# Side-chain swaps in a nanobody against a cupin type-2 domain-containing protein

The target was a cupin type-2 domain-containing protein from Viridiplantae, possibly a single domain of it.

Target sequence: MRERLQAEGYRVTRYAFPPGTEFPEHTHGVHKKDSILSGRFLFRMDGTDVILEAGDCIEVPAGKPHYARVVGDDAVDFIDASRI

Starting nanobody sequence: EVQLVESGGGLVQAGGSLGLSCSASGLTFRYSFMGWYRQAPGKQREFVARIFNNGVTEYADTVKGRFTISRDNAKNTVYLQMNSLKPEDTAVYYCSSLDYDLTEYWGQGTLVTVSS

Predicted complex (target, then binder):
């Protein structure tokens, strides 16, 4: 996955976010493909909340407002792929 | 422009204590994840401590129980209190931030020398 995304022009970074970590609503200037490896991640975009879990992915277009938060008692293991 | 400026580095005897600070500007500090890394001569930069925007802290095993990271959101400042210092703690210490949009920023570093 990392090698494929890098070949497609993405910068790939892995993060671990503890329970309760919050990402207030914001935008990016680049397209992102975000993947969850473990934990439960509340993601809000277009007025809709979803819970992302292990194996889930979401694409966030450049300029699209979104919010996220780690929910539950476990950290979220997270992969960010940002279009270069 | 985001800037991170470390201060507080210097020479200290083994067993002593030293407090570092990092002033941040150009970012929304209360939502940023703040951290400290260090690099000794001839070695790779290594993680020391981080503090998340909800106050949760993490430490490298080599510093647990000796170092304490804290933040003051009113002053846009993150701190590293270093106690029980050892010669192997000698390094350039770098302040880091990860903004909530996952952009990374780094300071210029401050040198800490621990003499035996």
């Amino acid at each position: 996955m990392r090698e494929r995304l890098q070949a497609e022009g993405y910068r790939v970074t892995r993060y671990a976010f503890p329970p309760g970590t919050e990402f207030p609503e914001h935008t990016h200037g680049v397209h992102k493909k975000d993947s969850i490896l473990s934990g439960r991640f509340l993601f809000r975009m277009d007025g809709t909340d979803v819970i992302l879990e292990a194996g889930d992915c979401i694409e966030v277009p450049a300029g699209k407002p979104h919010y996220a938060r780690v929910v539950g008692d476990d950290a979220v293991d997270f992969i960010d792929a940002s279009r270069i | 422009e985001v800037q991170l400026v470390e201060s507080g580095g210097g020479l200290v005897q083994a067993g002593g204590s030293l407090g570092l600070s990092c002033s941040a500007s150009g970012l929304t500090f209360r939502y940023s994840f703040m951290g400290w890394y260090r690099q000794a001569p001839g070695k790779q930069r290594e993680f020391v401590a981080r503090i998340f925007n909800n106050g949760v802290t993490e430490y490298a095993d080599t510093v647990k129980g000796r170092f304490t990271i804290s933040r003051d959101n009113a002053k846009n400042t993150v701190y590293l209190q270093m106690n029980s210092l050892k010669p192997e703690d000698t390094a350039v210490y770098y302040c880091s931030s990860l903004d909530y949009d996952l952009t990374e920023y780094w300071g210029q570093g401050t040198l800490v020398t621990v003499s035996s």

Nothing here was measured: every structure and every outcome is a computed prediction.

Variant 1. Phenylalanine 52 to isoleucine changed CDR2 of the starting binder, which served as the first baseline and could not be placed on the target reliably enough to assign contacts. After this swap, the predicted affinity was lower. The variant could not be placed either, so no contact explained the loss, and Phe52 stayed.

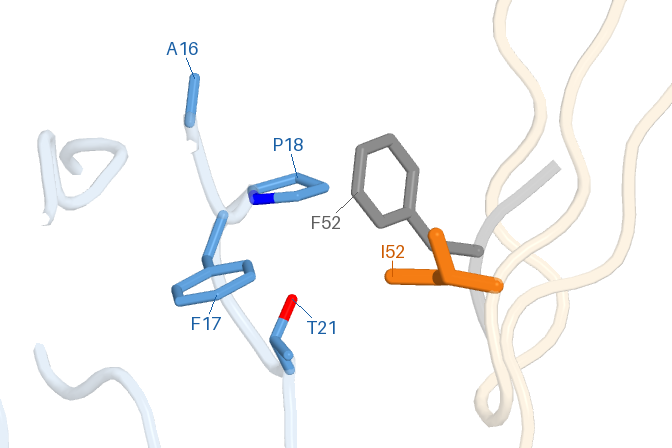
Phenylalanine 52 to isoleucine, with the old side chain in gray, the new one in orange, and target residues Ala16, Phe17, Pro18 and Thr21 in blue. Each close-up shows one of several predicted models, with close polar atoms joined by dashes; the text counts only contacts that most of the models share.

Variant 2. Asparagine 53 to histidine in CDR2 came together with aspartate 101 to threonine in CDR3; neither old residue had assignable contacts. Per the model, the pair probably enhanced recognition of the target, and it became the baseline. A defined complex emerged, in which binder His53 lay against target Thr21 and Glu22 and hydrogen-bonded to the Glu22 backbone. Binder Thr101 touched target His26, and its backbone hydrogen-bonded to target His28. Either swap, or both, may have settled the binding mode.

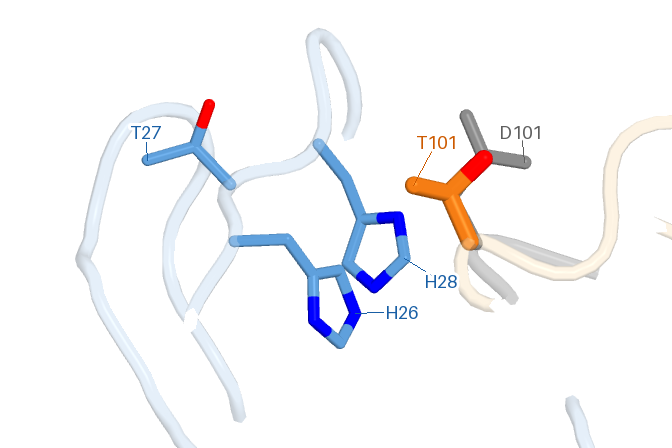
Aspartate 101 to threonine, with target His26, Thr27 and His28.

Variant 3. Tyrosine 31 to glutamate replaced a CDR1 residue that rested on target Glu22 and Pro24. The prediction was that this probably left the binder holding the target far less tightly, and Tyr31 was kept. No dependable complex was obtained. Plausibly, the swap both removed a broad surface suited to the proline ring and brought a negative charge near that of Glu22.

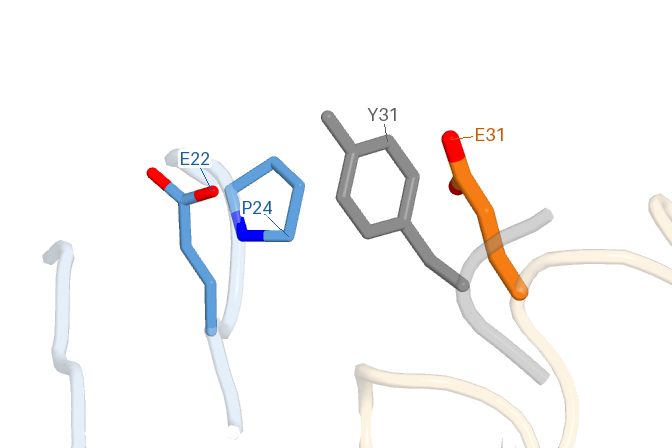
Tyrosine 31 to glutamate, with target Glu22 and Pro24.

Variant 4. Histidine 53 to arginine altered the CDR2 residue that touched target Thr21 and Glu22 and hydrogen-bonded to the latter's backbone. The model flagged a possible large loss of affinity, so His53 remained. The variant's placement was uncertain. Although arginine can pair with glutamate, its long, flexible chain may have been unable to reproduce the compact ring's fit against the backbone.

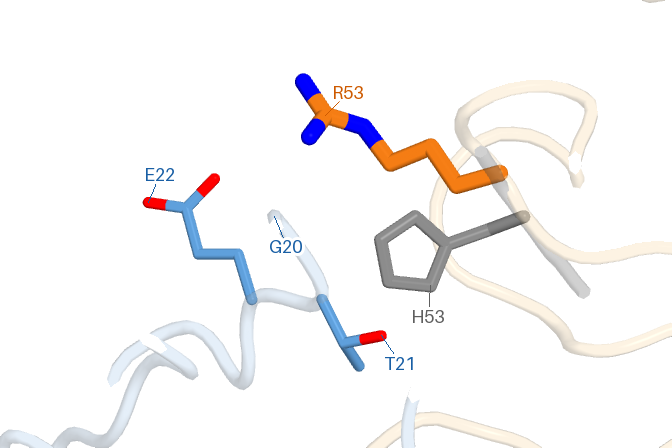
Histidine 53 to arginine, with target Gly20, Thr21 and Glu22.

Variant 5. Leucine 98 to arginine changed a CDR3 side chain that leaned on target Tyr15. With this swap, predicted binding weakened greatly, and Leu98 was retained. The model no longer settled on a complex. Leucine offers an aromatic ring a nonpolar partner, whereas arginine is costly to remove from water, which may explain the loss.

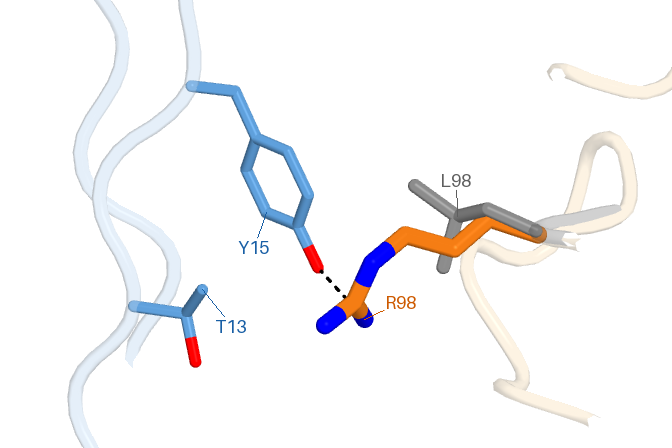
Leucine 98 to arginine, with target Thr13 and Tyr15.

Variant 6. Phenylalanine 33 to serine replaced a CDR1 ring in contact with target Phe17, Thr21 and Phe23. After the swap, the computed affinity was much higher, and Ser33 entered the baseline. Serine itself only grazed target Phe17, but binder Phe52 and Leu98 now both reached that ring, and binder Leu102 met target Phe78. The bulky phenylalanine had perhaps acted as a wedge, making its own contacts while holding its neighbours away from theirs.

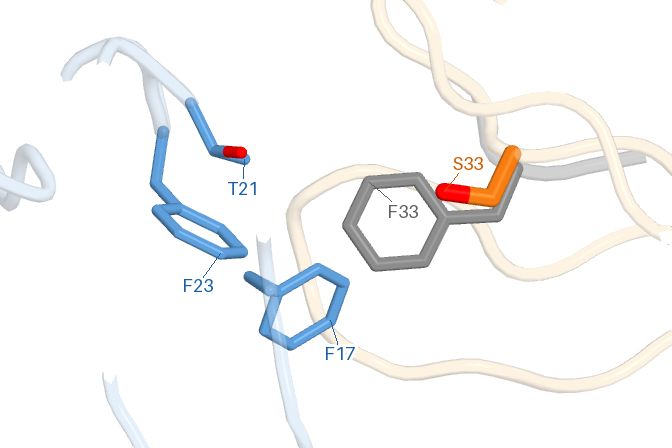
Phenylalanine 33 to serine, with target Phe17, Thr21 and Phe23.

Variant 7. Valine 56 to tyrosine enlarged a CDR2 residue that touched target Pro18. By the model's estimate, this probably left the binder gripping more tightly, and the swap was carried forward. Tyr56 covered target Pro19 as well as Pro18. Aromatic faces pair well with proline rings, so the longer reach across two consecutive prolines was a likely source of the gain.

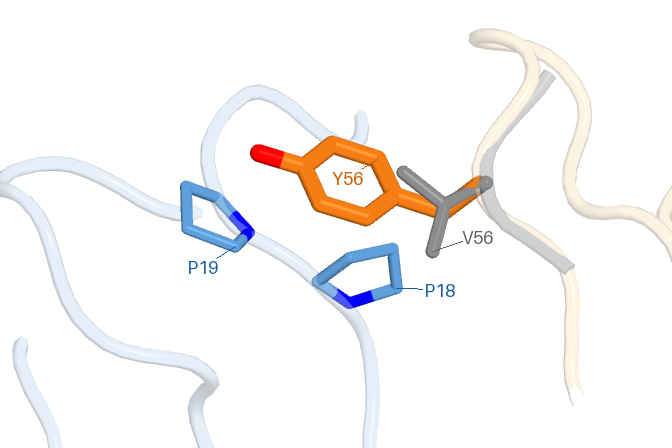
Valine 56 to tyrosine, with target Pro18 and Pro19.

Variant 8. Serine 32 to valine changed a CDR1 residue that had no persistent contact with the target. The prediction signalled a possible steep drop in affinity, and Ser32 stayed. Valine made no lasting contact either, but binder His53 ceased to rest against target Glu22. The effect was presumably indirect, with the branched side chain disturbing CDR1 and, through it, the adjacent CDR2.

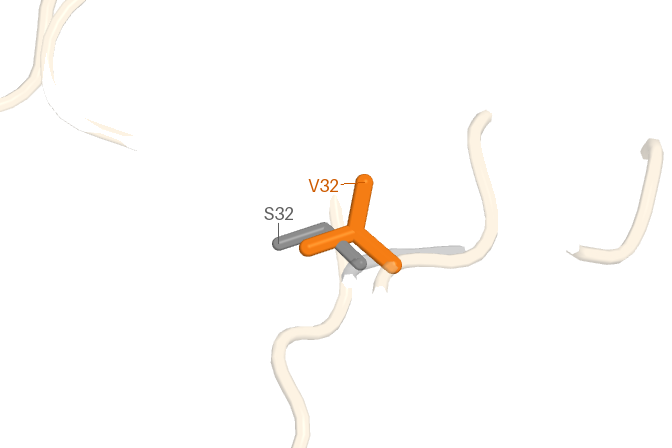
Serine 32 to valine, with no target residue near enough to be drawn.

Variant 9. Tyrosine 56 to leucine was combined with tyrosine 100 to histidine. Binder Tyr56 had covered target Pro18 and Pro19, while Tyr100 in CDR3 had spanned target Phe23, Pro24 and His26. With both swaps, modelled binding weakened sharply, and neither was kept. The complex became too uncertain to read. Smaller side chains may have covered these ring-rich patches poorly, but the two effects could not be separated.

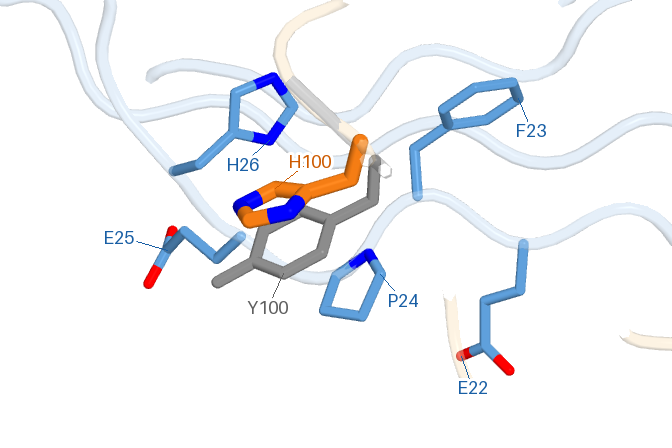
Tyrosine 100 to histidine, overlaid on the earlier design's pose, with target Glu22, Phe23, Pro24, Glu25 and His26.

Variant 10. Phenylalanine 52 to tryptophan widened the CDR2 ring that sat against target Phe17 and Pro18. After this swap, the predicted affinity was about the same, and the baseline kept Phe52. Trp52 touched the same two residues, while binder Leu98 lost contact with target Phe17. The site apparently accommodated a larger aromatic group without offering it a new partner.

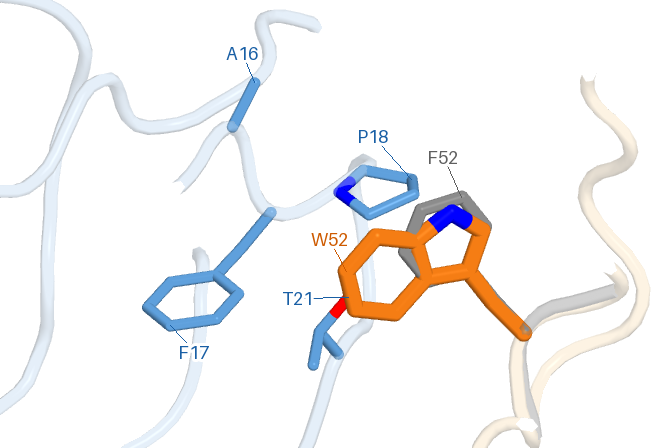
Phenylalanine 52 to tryptophan, with target Ala16, Phe17, Pro18 and Thr21.

Variant 11. Tyrosine 31 to leucine put an aliphatic side chain where the CDR1 ring met target Glu22 and Pro24. Per the model, this probably impaired recognition severely, and it was not adopted. Leu31 reached only Pro24, and binder Tyr56 slipped off target Pro19. Because neutral leucine fared badly as glutamate had, loss of the tyrosine's reach and flat surface seemed a better shared explanation than charge alone.

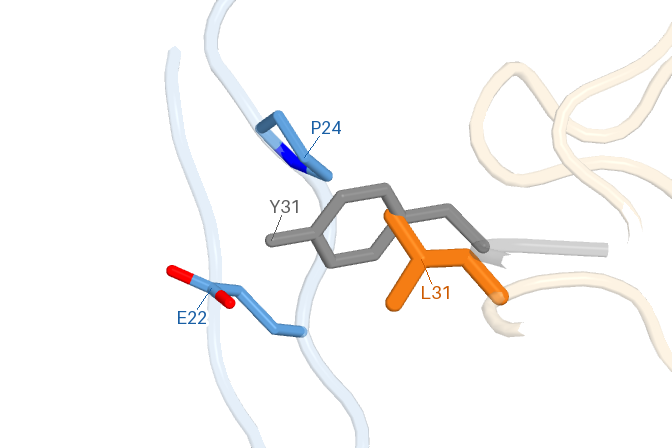
Tyrosine 31 to leucine, with target Glu22 and Pro24.

Variant 12. Threonine 101 to leucine changed a CDR3 residue that, in this baseline, touched only target His26. In the prediction, the swap probably left the binder attached far less tightly, so Thr101 remained. Leu101 nevertheless touched both target His26 and His28, and the contacts did not explain the loss. A small polar side chain may simply have suited these polar rings better.

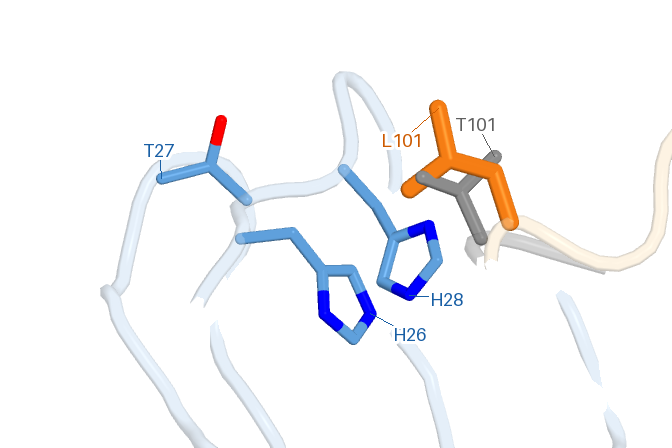
Threonine 101 to leucine, with target His26, Thr27 and His28.

Variant 13. Tyrosine 31 to phenylalanine accompanied leucine 98 to aspartate. Binder Tyr31 had lain on target Glu22 and Pro24, and binder Leu98 on target Tyr15 and Phe17. The model flagged a possible large affinity loss, and both swaps were dropped. No trustworthy arrangement emerged. A charge beside the target's aromatic rings was a plausible cause, as with arginine at position 98, but removal of the Tyr31 hydroxyl was not tested alone and could also have mattered.

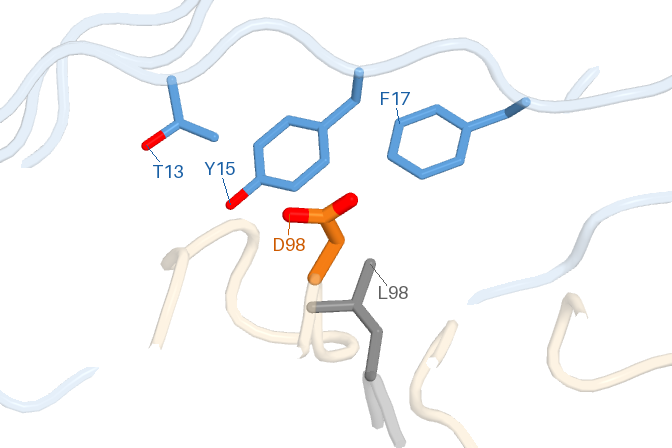
Leucine 98 to aspartate, with target Thr13, Tyr15 and Phe17.

Variant 14. Tyrosine 31 to arginine was paired with asparagine 54 to leucine. Binder Tyr31 had contacted target Glu22 and Pro24, and Asn54 in CDR2 had hydrogen-bonded to the backbone of target Pro19. With this pair, computed binding weakened greatly, and the baseline stood. The new contacts could not be assigned. Leucine's side chain cannot form hydrogen bonds and arginine lacks tyrosine's ring, so either swap might have been responsible.

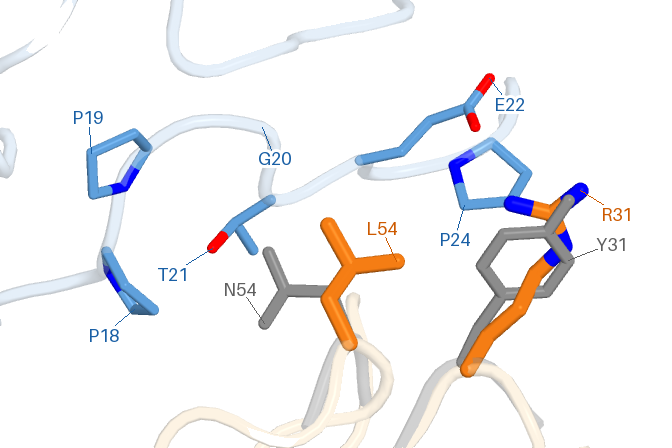
Tyrosine 31 to arginine and asparagine 54 to leucine, overlaid on the earlier design's pose, with target Pro18 through Glu22 and Pro24.

Variant 15. Tyrosine 100 to arginine replaced the CDR3 ring lying across target Phe23, Pro24 and His26. After the swap, the expected affinity was far lower, and Tyr100 was kept. The binder had no reliable position on the target. Arginine can stack on aromatic groups, but its flexible, charged chain was probably a poor substitute for a rigid ring on this patch.

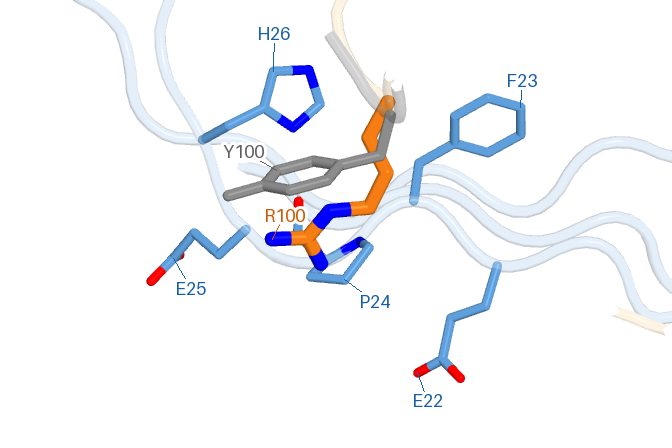
Tyrosine 100 to arginine, overlaid on the earlier design's pose, with target Glu22, Phe23, Pro24, Glu25 and His26.

Variant 16. Serine 33 to histidine enlarged the CDR1 residue that just brushed target Phe17. Per the model, this probably enhanced recognition, and His33 joined the baseline. Histidine made fuller contact with Phe17. Since serine had outperformed phenylalanine here, the smaller, more polar ring of histidine may have filled the space without crowding the surrounding side chains.

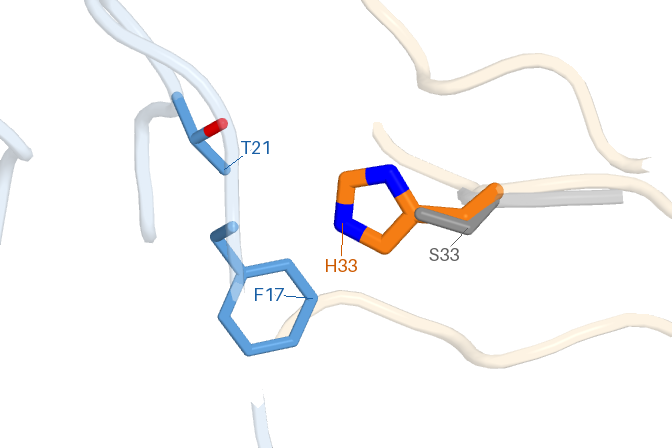
Serine 33 to histidine, with target Phe17 and Thr21.

The best design overall was variant 16, which differed from the start by His33, His53, Tyr56 and Thr101. It was predicted to bind far better than the starting nanobody, and its interface was modelled with confidence.

Final sequence: EVQLVESGGGLVQAGGSLGLSCSASGLTFRYSHMGWYRQAPGKQREFVARIFHNGYTEYADTVKGRFTISRDNAKNTVYLQMNSLKPEDTAVYYCSSLDYTLTEYWGQGTLVTVSS

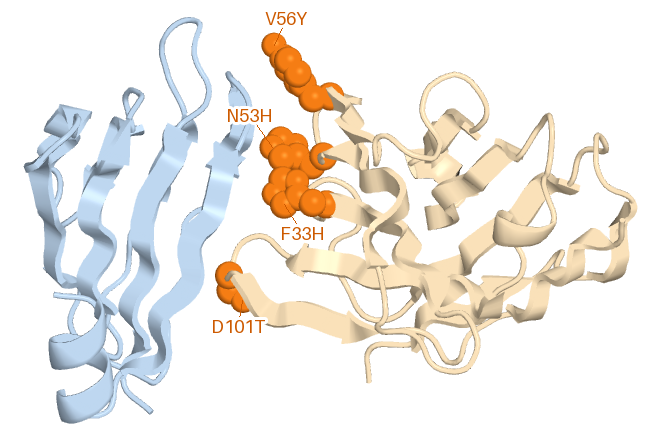
The whole final complex, with the target in pale blue, the binder in pale orange, and the side chains that differ from the start as orange spheres.

The predictions favored a binder that met the target's prolines and aromatic residues with rings of its own. Binder Tyr31 lay on target Glu22 and Pro24, Tyr56 on target Pro18 and Pro19, and Tyr100 on target Phe23, Pro24 and His26. At binder position 52, phenylalanine and tryptophan served about equally against target Phe17 and Pro18. Nonpolar Leu98 and Leu102 of the binder covered target Tyr15 and Phe17, and Leu102, which was never varied, also reached target Phe78 and Asp80.

Elsewhere the predictions favored compact polar side chains: histidine at binder position 33 against target Phe17, histidine at 53 bonding to the backbone of target Glu22, threonine at 101 beside target His26, and serine at 32, apparently for loop support. Binder Asn54 supplied a hydrogen bond to the backbone of target Pro19, though its worth was not isolated.

They disfavored giving up the binder's tyrosines at 31 and 100, placing a charge at 98 or arginine at 53, and using phenylalanine at 33, valine at 32 or leucine at 101. Touching more target residues did not by itself improve predicted binding; a side chain seemed also to need chemistry that suited its patch and a size that let its neighbours keep their contacts.